The site on this DUF4258 domain-containing protein from Clostridiaceae poses a problem of mixed chemistry. Charged, aromatic and aliphatic side chains lie close together across helices, strands and loops, and a single binder face has to accommodate them all.

The target sequence is: MNADINIRVTDHAIARYKERIDDSLSDEEIKKELLGIYKSGKKTKLRECVFEKNATEYIFENKNAAILVIIKYAIKGKKRKYYGGVIVTCLGDSTTRKWYKEQANKTYARAGYIL

The starting design, a 75-residue minibinder, is: MNMSKAEFLKAAEEFESSLAEAVRANDSKKAMRLIKNWKRFVKKVKITKSLKPIYDYAEDAIMIALEVIKMKAEQ

Computed backbone of the complex, before any changes:
């Protein structure tokens, strides 16, 4: 159940989709596909964003592709309120996704976050 | 220039770490300088198939940093 918040698609994510997945689709078709992966894809928390406090990096994936999304939140009492997100890049095959996840976790552990 | 995978990975990790520190500190001038220096550095490096995943990871980190800087400016 992926949050119904404003999600922006970057030109970089569209370019990565063409490079790694399918270069035969229009920019608008790719944008729809990427937003579809966010809405109904399998969600996995990657790490707390190393660039911004109160943001989390997530991977959303279906059988065709995976996307990296940064979702901002505010802390309200004991809960996080999510309010905006950006699809930053598109990850290709399973080997590339595995490598990316391992590298991000390595950087996260180096910054002192508990896994 | 021909770099080993290990050397390039170390350079990319140091770049990401420095960039994240600058962005978290709201030092956008330093962040932009780090990005410029990284782009100049990688122009000298022959990006082989073995280096491509590391190069792509660093490019993604740049895009994340720029999006974060943009979000902070819109507050």
């Amino acid at each position: 159940m992926n949050a119904d918040i404003n999600i922006r698609v970057t030109d970089h994510a569209i370019a990565r989709y063409k490079e790694r997945i399918d270069d035969s689709l229009s920019d608008e078709e790719i944008k729809k596909e990427l937003l579809g992966i966010y809405k109904s894809g399998k969600k996995t928390k990657l790490r707390e964003c190393v660039f911004e406090k109160n943001a989390t990096e997530y991977i959303f994936e279906n059988k065709n592709a995976a996307i990296l999304v940064i979702i901002k939140y505010a802390i309200k009492g004991k809960k996080r309120k999510y309010y905006g997100g950006v699809i930053v890049t598109c990850l290709g095959d399973s080997t590339t996704r595995k490598w990316y996840k391992e590298q991000a976790n390595k950087t996260y552990a180096r910054a002192g976050y508990i896994l | 220039m021909n770099m080993s995978k290990a050397e390039f990975l170390k350079a990319a990790e140091e770049f990401e770490s420095s960039l994240a520190e600058a962005v978290r500190a709201n030092d956008s001038k330093k962040a932009m300088r780090l990005i410029k220096n990284w782009k100049r550095f990688v122009k000298k490096v022959k990006i082989t198939k073995s280096l491509k995943p590391i190069y792509d990871y660093a490019e993604d980190a740049i895009m994340i940093a720029l999006e974060v800087i943009k979000m902070k400016a819109e507050q």

Every structure and outcome here comes from computation, not from measurement. The binder meets the target through helices 1 and 3. Each step changes the parent sequence, meaning the best design so far, and only improvements are carried forward. Changed residues always belong to the binder, and the partners they touch belong to the target.

Step 1 changes Leu19 to Ile, Asp56 to Asn, Ile64 to Leu and Lys72 to Gln. Leu19 and Ile64 rest against target Phe51, Asp56 pairs with Arg16 and Arg20, and Lys72 pairs with Glu52. This variant, set against the parent sequence, is predicted to be a weaker binder. It has no reliable placement on the target. Neutralizing salt-bridging residues is a plausible cause, though altered packing could contribute.

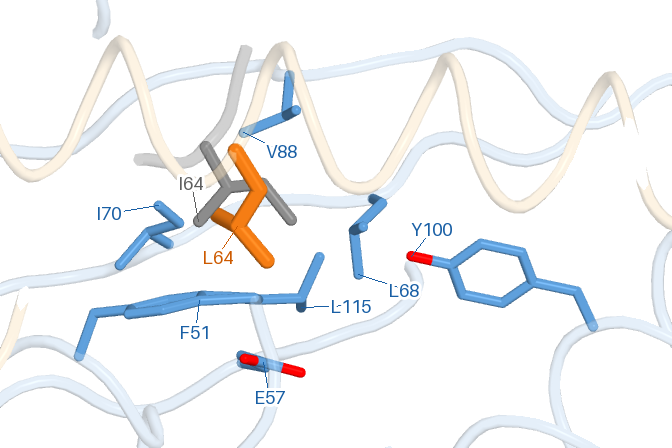
Ile64 to Leu, with the old side chain gray, the new one orange, and target residues including Phe51, Leu68, Ile70 and Val88 blue. Dashes in these pictures mark polar contacts in a single prediction; some don't hold up in repeat predictions, and the text doesn't count them.

Step 2 changes Glu13 to Met, Leu19 to Met and Glu67 to Ala. Glu13 forms salt bridges with target Lys106 and Arg110, Leu19 touches Phe51, and Glu67 pairs with Arg8. With these changes, predicted binding goes down. The binding geometry becomes uncertain, perhaps because neither Met nor Ala can complement the basic groups that the glutamates face.

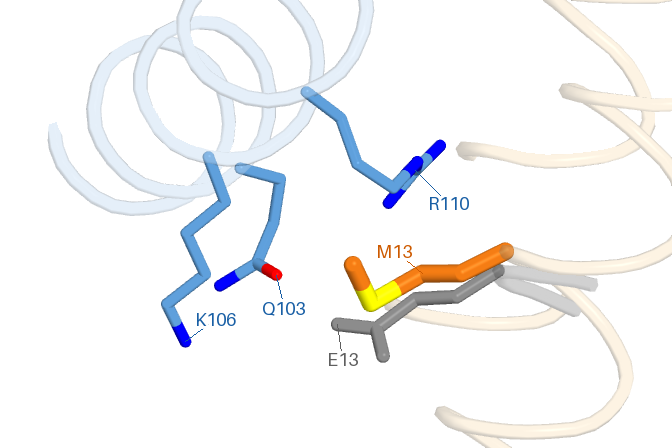
Glu13 to Met beside target Gln103, Lys106 and Arg110.

Step 3 changes Glu16 to Asp, Lys52 to Arg, Glu59 to Gln and Lys70 to Glu. Glu16 bonds to target Arg47 and Thr107, Lys52 pairs with Glu19, Glu59 grazes Arg16, and Lys70 sits near the like-charged Arg8. On this prediction, the changes would make binding weaker. No dependable arrangement emerges, so the cause is unclear.

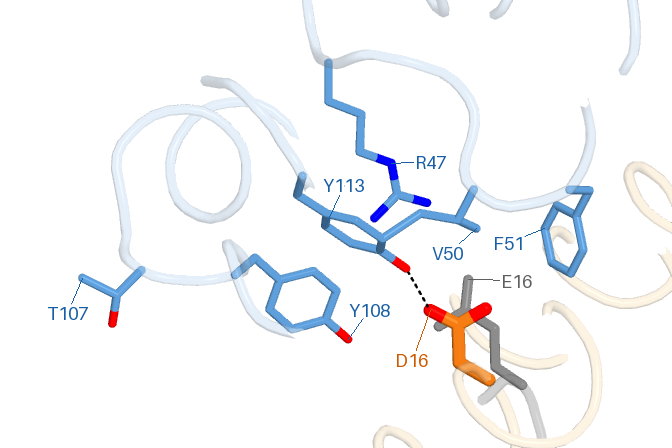
Glu16 to Asp near target Arg47, Phe51 and Thr107.

Step 4 changes Leu9 to Met, Glu13 to Arg, Glu16 to Ala and Val23 to Ile, all on helix 1. Leu9 brushes target Gln103, Glu13 pairs with Lys106 and Arg110, Glu16 pairs with Arg47, and Val23 touches Phe51. Set against the parent sequence, the variant is a weaker binder in the model. Its position is unresolved, but Arg13 may be repelled by the glutamate's former partners.

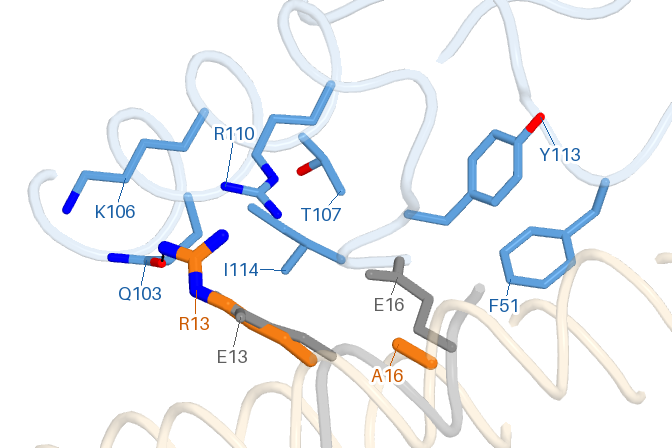
Glu13 to Arg and Glu16 to Ala near target Lys106, Thr107 and Arg110.

Step 5 changes Tyr57 to Glu on helix 3, where the ring lies against target Trp99, Tyr100 and Gln103. Here computed binding goes down, and the binder cannot be placed with confidence. A charged side chain that is costly to strip of water is probably a poor substitute for a ring on this aromatic surface.

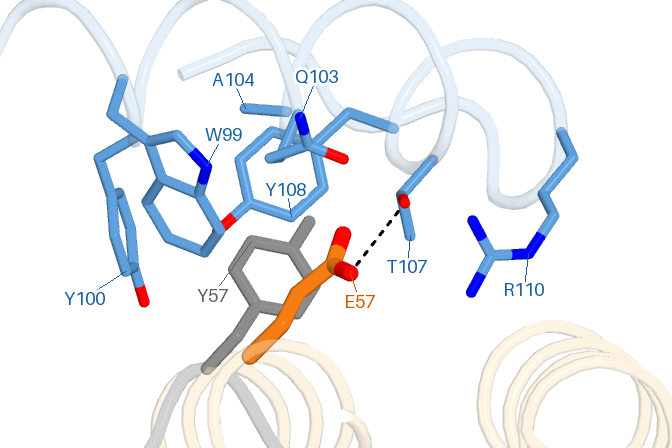
Tyr57 to Glu beside target Trp99, Tyr100 and Gln103.

Step 6 changes Glu67 to Lys. This helix 3 glutamate pairs with target Arg8 and lies across Thr10 and Val86, all strand residues. On this prediction, the change would make binding weaker. The new contacts are uncertain, but reversing the charge likely turns attraction to Arg8 into repulsion.

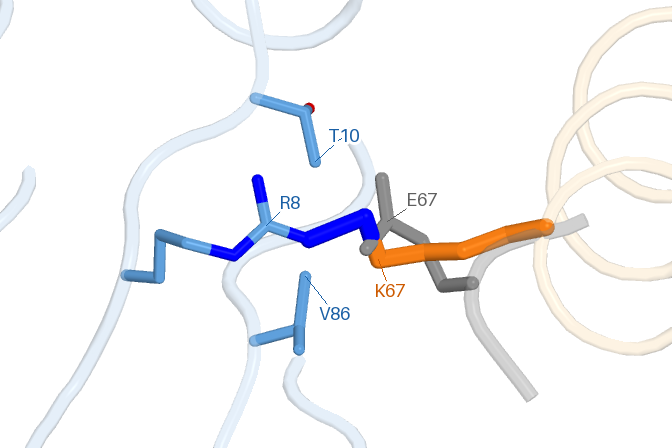
Glu67 to Lys beside target Arg8, Thr10 and Val86.

Step 7 changes Glu16 to Val, Ile54 to Lys, Glu59 to Lys and Ala65 to Gln. Glu16 pairs with target Arg47, Ile54 leans on Trp99, Glu59 grazes Arg16, and Ala65 touches Phe51. The variant is predicted to be a far weaker binder than the parent sequence, with no trustworthy docking. Adding positive charge near arginines while making nonpolar contacts polar may impose compounding costs.

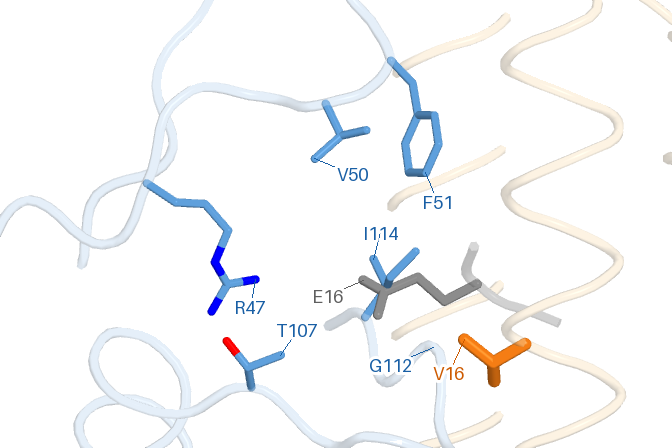
Glu16 to Val near target Arg47, Val50, Phe51 and Thr107.

Step 8 changes Asp60 to Glu. From helix 3, the aspartate hydrogen-bonds to target His12 and Thr89 and pairs with Arg16. With this change, predicted binding goes up, and Glu60 enters the parent sequence. It keeps those partners and adds a salt bridge to target Arg20, probably because the extra methylene brings both arginines within reach. Nearby, binder Tyr57 gains a hydrogen bond to target Arg47, while Asp56 loses its backbone bond to Arg16.

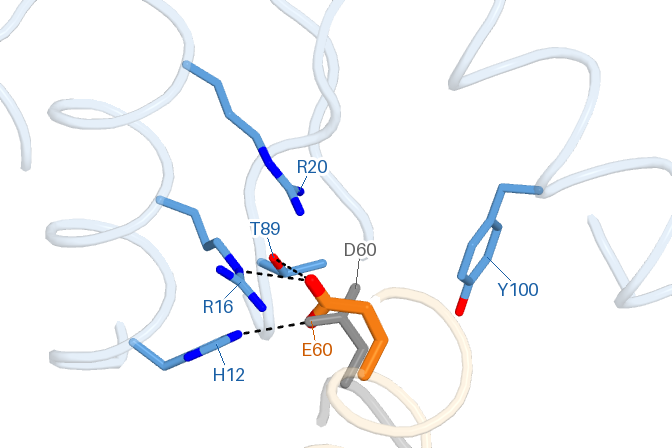
Asp60 to Glu among target His12, Arg16, Arg20, Thr89 and Tyr100.

Step 9 changes Leu9 to Gln, Met63 to Ala and Ile64 to Ser. Leu9 skims target Gln103, Met63 touches His12, and Ile64 nestles among Phe51, Leu68, Ile70 and Val88. On this prediction, the changes would make binding stronger, and all three are kept. Gln9 hydrogen-bonds to Gln103, Ala63 still touches His12, and Ser64 retains only Phe51. Binder Glu13 loses its bond to Gln103, and Glu16 its bridge to Arg47. The new bond or reduced crowding along helix 3 might outweigh these losses, but no change is tested alone.

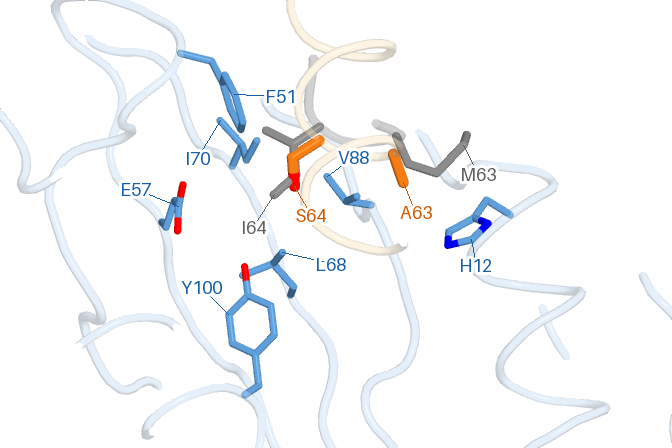
Ile64 to Ser and Met63 to Ala near target His12, Phe51, Leu68, Ile70 and Val88.

Step 10 changes Gln9 to Arg, Glu13 to Arg, Glu16 to Phe and Tyr57 to Arg. Gln9 bonds to target Gln103, Glu13 grazes Lys106, Glu16 bonds to Thr107, and Tyr57 covers Trp99, Tyr100, Gln103 and Ala104. Set against the parent sequence, the variant is modelled as a much weaker binder. The binder shifts, with the new arginines all reaching target Leu115 and Phe16 meeting Val50, Phe51 and Ile114. Losing the ring's broad contact at position 57 plausibly contributes.

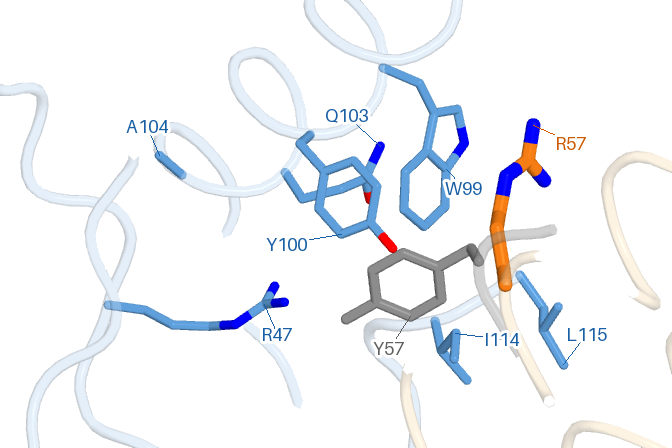
Tyr57 to Arg near target Trp99, Tyr100, Gln103 and Leu115.

Step 11 changes Leu19 to Met, Arg24 to Phe and Ser64 to Lys. All three touch target Phe51, and Arg24 also bonds to the backbone of Cys49 and Val50. Here computed binding goes down sharply. Met19 and Phe24 stay on Phe51, but the backbone bonds disappear. Lys64 pairs with target Glu57, yet lies near Arg47 and against Leu68, Ile70 and Val88, probably an expensive place for a positive charge.

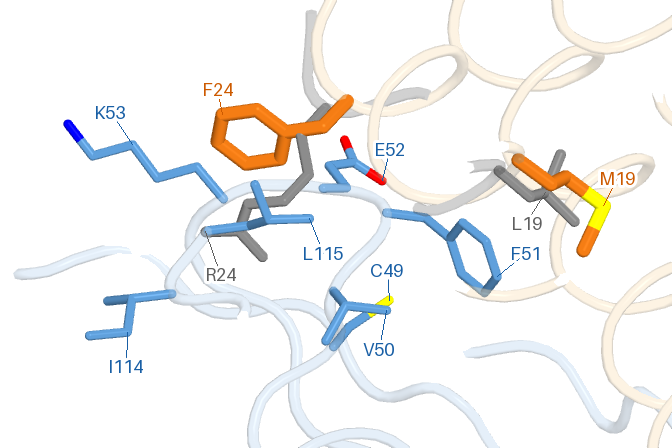
Arg24 to Phe and Leu19 to Met beside target Cys49, Val50, Phe51, Glu52 and Lys53.

Step 12 changes Ala58 to Ser, at a helix 3 position with no lasting target contact. On this prediction, the change would make binding far weaker. Ser58 also finds no regular partner, so the contacts do not explain the result. Serine's polarity and lower helix propensity might disturb the binder's own fold.

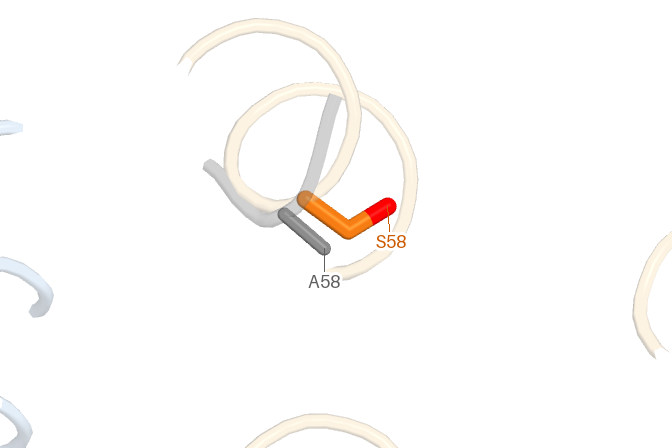
Ala58 to Ser, with no target residue near enough to draw.

Step 13 changes Arg24 to Gln, Glu59 to Lys, Ala63 to Leu and Lys72 to Gln. Arg24 bonds to the target backbone at Cys49 and Val50, Glu59 brushes Arg16, Ala63 touches His12, and Lys72 pairs with Glu52. The variant is expected to be a far weaker binder than the parent sequence. No well-defined complex results, though a looser hold on the target loop and repulsion from Arg16 are possible causes.

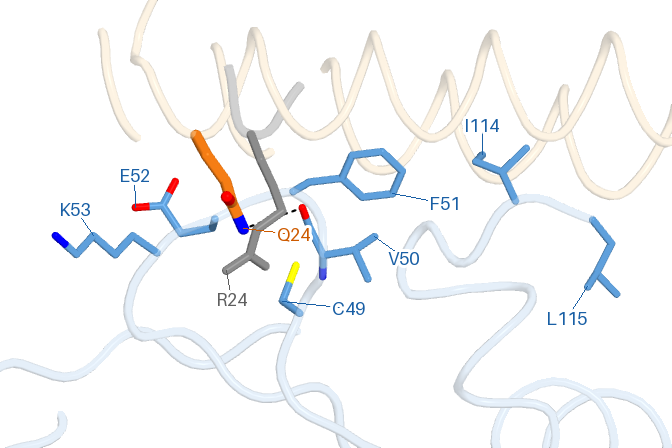
Arg24 to Gln beside target Cys49, Val50, Phe51 and Glu52.

Step 14 changes Tyr57 to Trp, Glu60 to Asp, Glu67 to Leu and Val68 to Tyr. Tyr57 covers the target helix around Tyr100, Glu60 bridges Arg16 and Arg20, Glu67 pairs with Arg8, and Val68 touches Phe51. With these changes, predicted binding drops steeply. The binder moves, and although Trp57 still meets Tyr100 and Tyr68 adds Glu52 and Ile70, Asp60 bridges only to Arg20 and Leu67 keeps only Val86. The lost charge pairs are likely contributors, in line with steps 6 and 8.

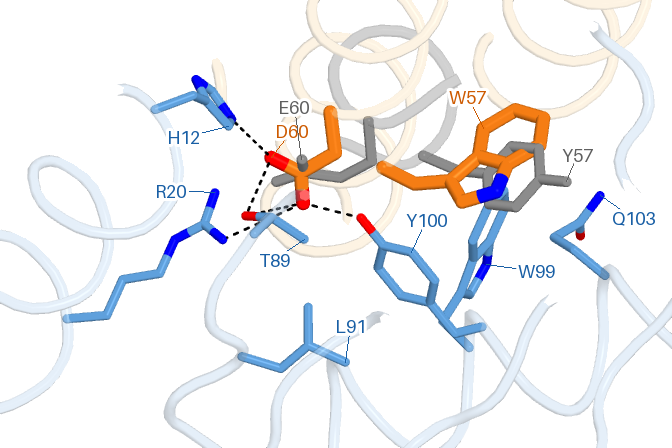
Glu60 to Asp and Tyr57 to Trp near target His12, Arg20, Trp99 and Tyr100.

Step 15 changes Glu16 to Ser, Asp56 to Gly and Ser64 to Thr. The original residues touch target Thr107, Trp99 and Phe51, respectively. On this prediction, the changes would make binding much weaker. Thr64 adds Ile70, but Ser16 leaves Thr107, Gly56 has no consistent partner, and binder Gln9, Arg24 and Tyr57 lose hydrogen bonds. Shorter side chains and a flexible glycine in helix 3 may together loosen the interface.

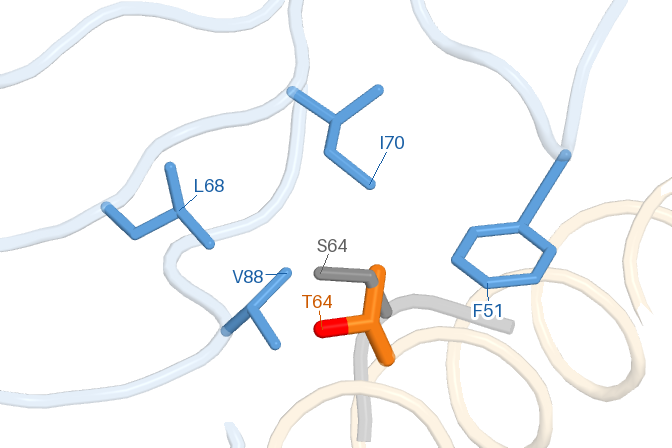
Ser64 to Thr among target Phe51, Leu68, Ile70 and Val88.

Step 16 changes Glu16 to Asn, Ser17 to Gln, Ala25 to Gly and Tyr57 to Phe. Glu16 bonds to target Thr107, Ser17 skims Tyr108, Ala25 has no regular partner, and Tyr57 bonds to Arg47 while covering the helix around Tyr100. Set against the parent sequence, the variant is predicted to be a stronger binder, and all four changes carry forward. Phe57 gives up Arg47 and Trp99 but extends to Thr107 and Tyr108. Asn16 rests on Thr107, and Gln17 bonds to that residue's backbone. The reseated ring and the new bond could each help, but their effects cannot be separated.

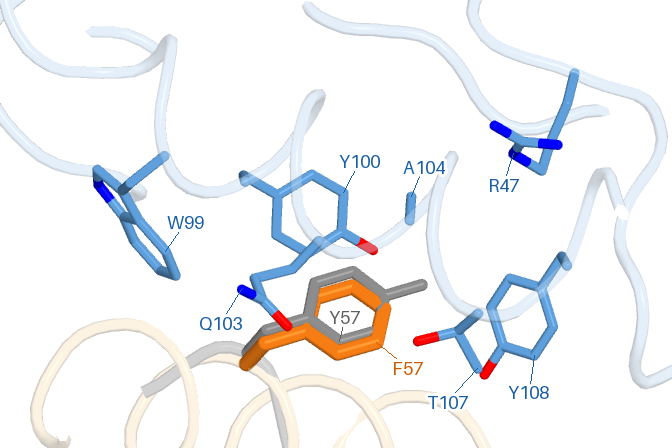
Tyr57 to Phe near target Arg47, Tyr100, Gln103, Thr107 and Tyr108.

Step 17 changes Arg24 to Lys, Glu59 to Pro, Glu60 to Ile and Glu67 to Phe. Arg24 now lies against target Glu52 and Lys53, Glu59 grazes Arg16, Glu60 bridges Arg16 and Arg20, and Glu67 pairs with Arg8. Here computed binding goes far down, leaving no credible binding geometry. The salt-bridging carboxylates at 60 and 67 are gone and proline may distort helix 3, either of which could account for the loss.

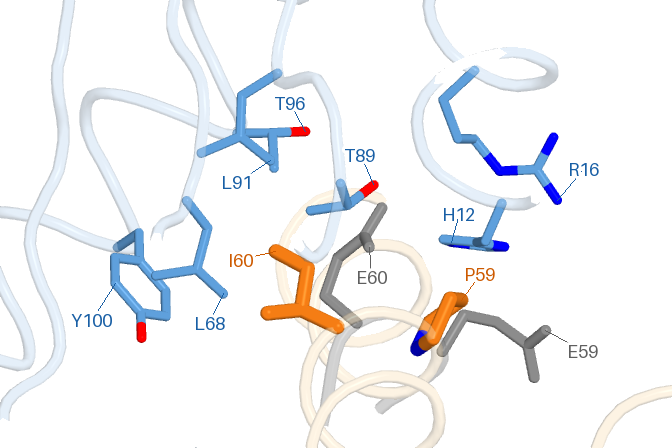
Glu60 to Ile and Glu59 to Pro near target His12, Arg16, Thr89 and Tyr100.

Step 18 changes Glu67 to Met, where the glutamate pairs with target Arg8 and covers Thr10 and Val86. On this prediction, the change would make binding weaker. Met67 preserves the packing but not the salt bridge, which suggests that the charge itself matters. Binder Glu74 picks up Arg8, apparently without compensating, and Asp56 loses its bridge to target Arg20.

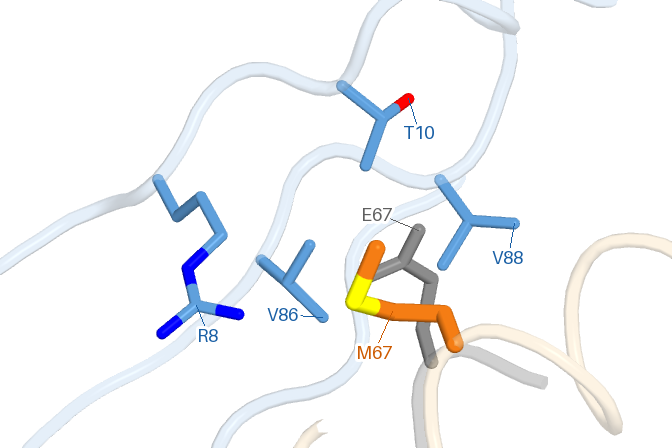
Glu67 to Met beside target Arg8, Thr10, Val86 and Val88.

Step 19 changes Glu21 to Tyr, at a helix 1 position with no persistent target contact. Set against the parent sequence, the variant is predicted to be a roughly equivalent binder, and it is not kept. Tyr21 lies against target Tyr113 and Leu115, but packing at this end of the chain seems to add little.

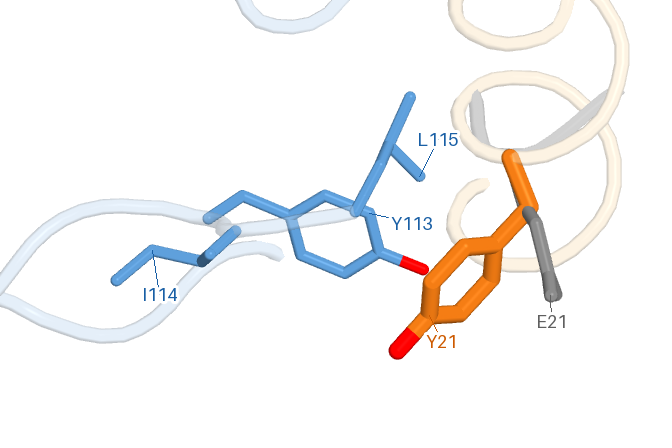
Glu21 to Tyr beside target Tyr113, Ile114 and Leu115.

The best design overall comes from step 16, includes the changes from steps 8 and 9, and is predicted to bind far better than the start, with a confidently modelled interface. Its sequence is: MNMSKAEFQKAAEEFNQSLAEAVRGNDSKKAMRLIKNWKRFVKKVKITKSLKPIYDFAEEAIASALEVIKMKAEQ

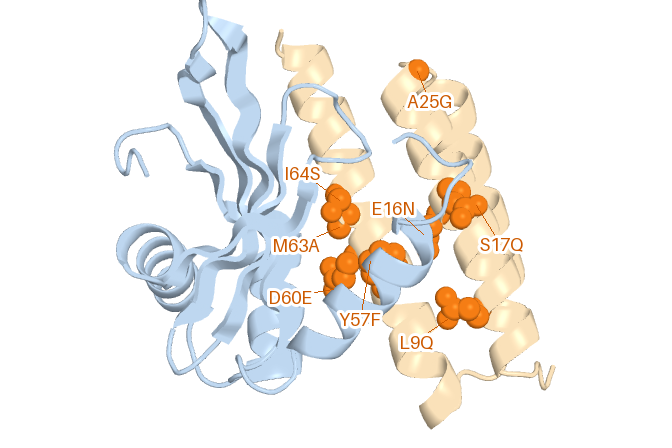
The whole final complex, with the target pale blue, the binder pale orange, and side chains that differ from the start as orange spheres.

The predictions favor a binder whose helix 3 presents acids to the target's arginines and a ring to its aromatic helix. Single changes support glutamate at 60, long enough to reach both Arg16 and Arg20 while bonding to His12 and Thr89, and glutamate at 67, opposite Arg8. Position 57 appears to want an aromatic ring, with the best design placing Phe against target Tyr100, Gln103, Ala104, Thr107 and Tyr108. Alanine is favored over serine at 58, even without a target partner.

The remaining preferences are less certain because they rest on grouped changes. Binder Leu19, Ala20, Val23, Ser64, Ala65 and Val68 surround target Phe51 with small or aliphatic side chains, while Gln9 and Gln17 offer hydrogen bonds to the target helix and binder Lys72 pairs with target Glu52. The predictions argue against removing the acids at 60 or 67 or placing a charge at 57 and, more tentatively, against lysine at 59 or 64 and glycine or proline within helix 3.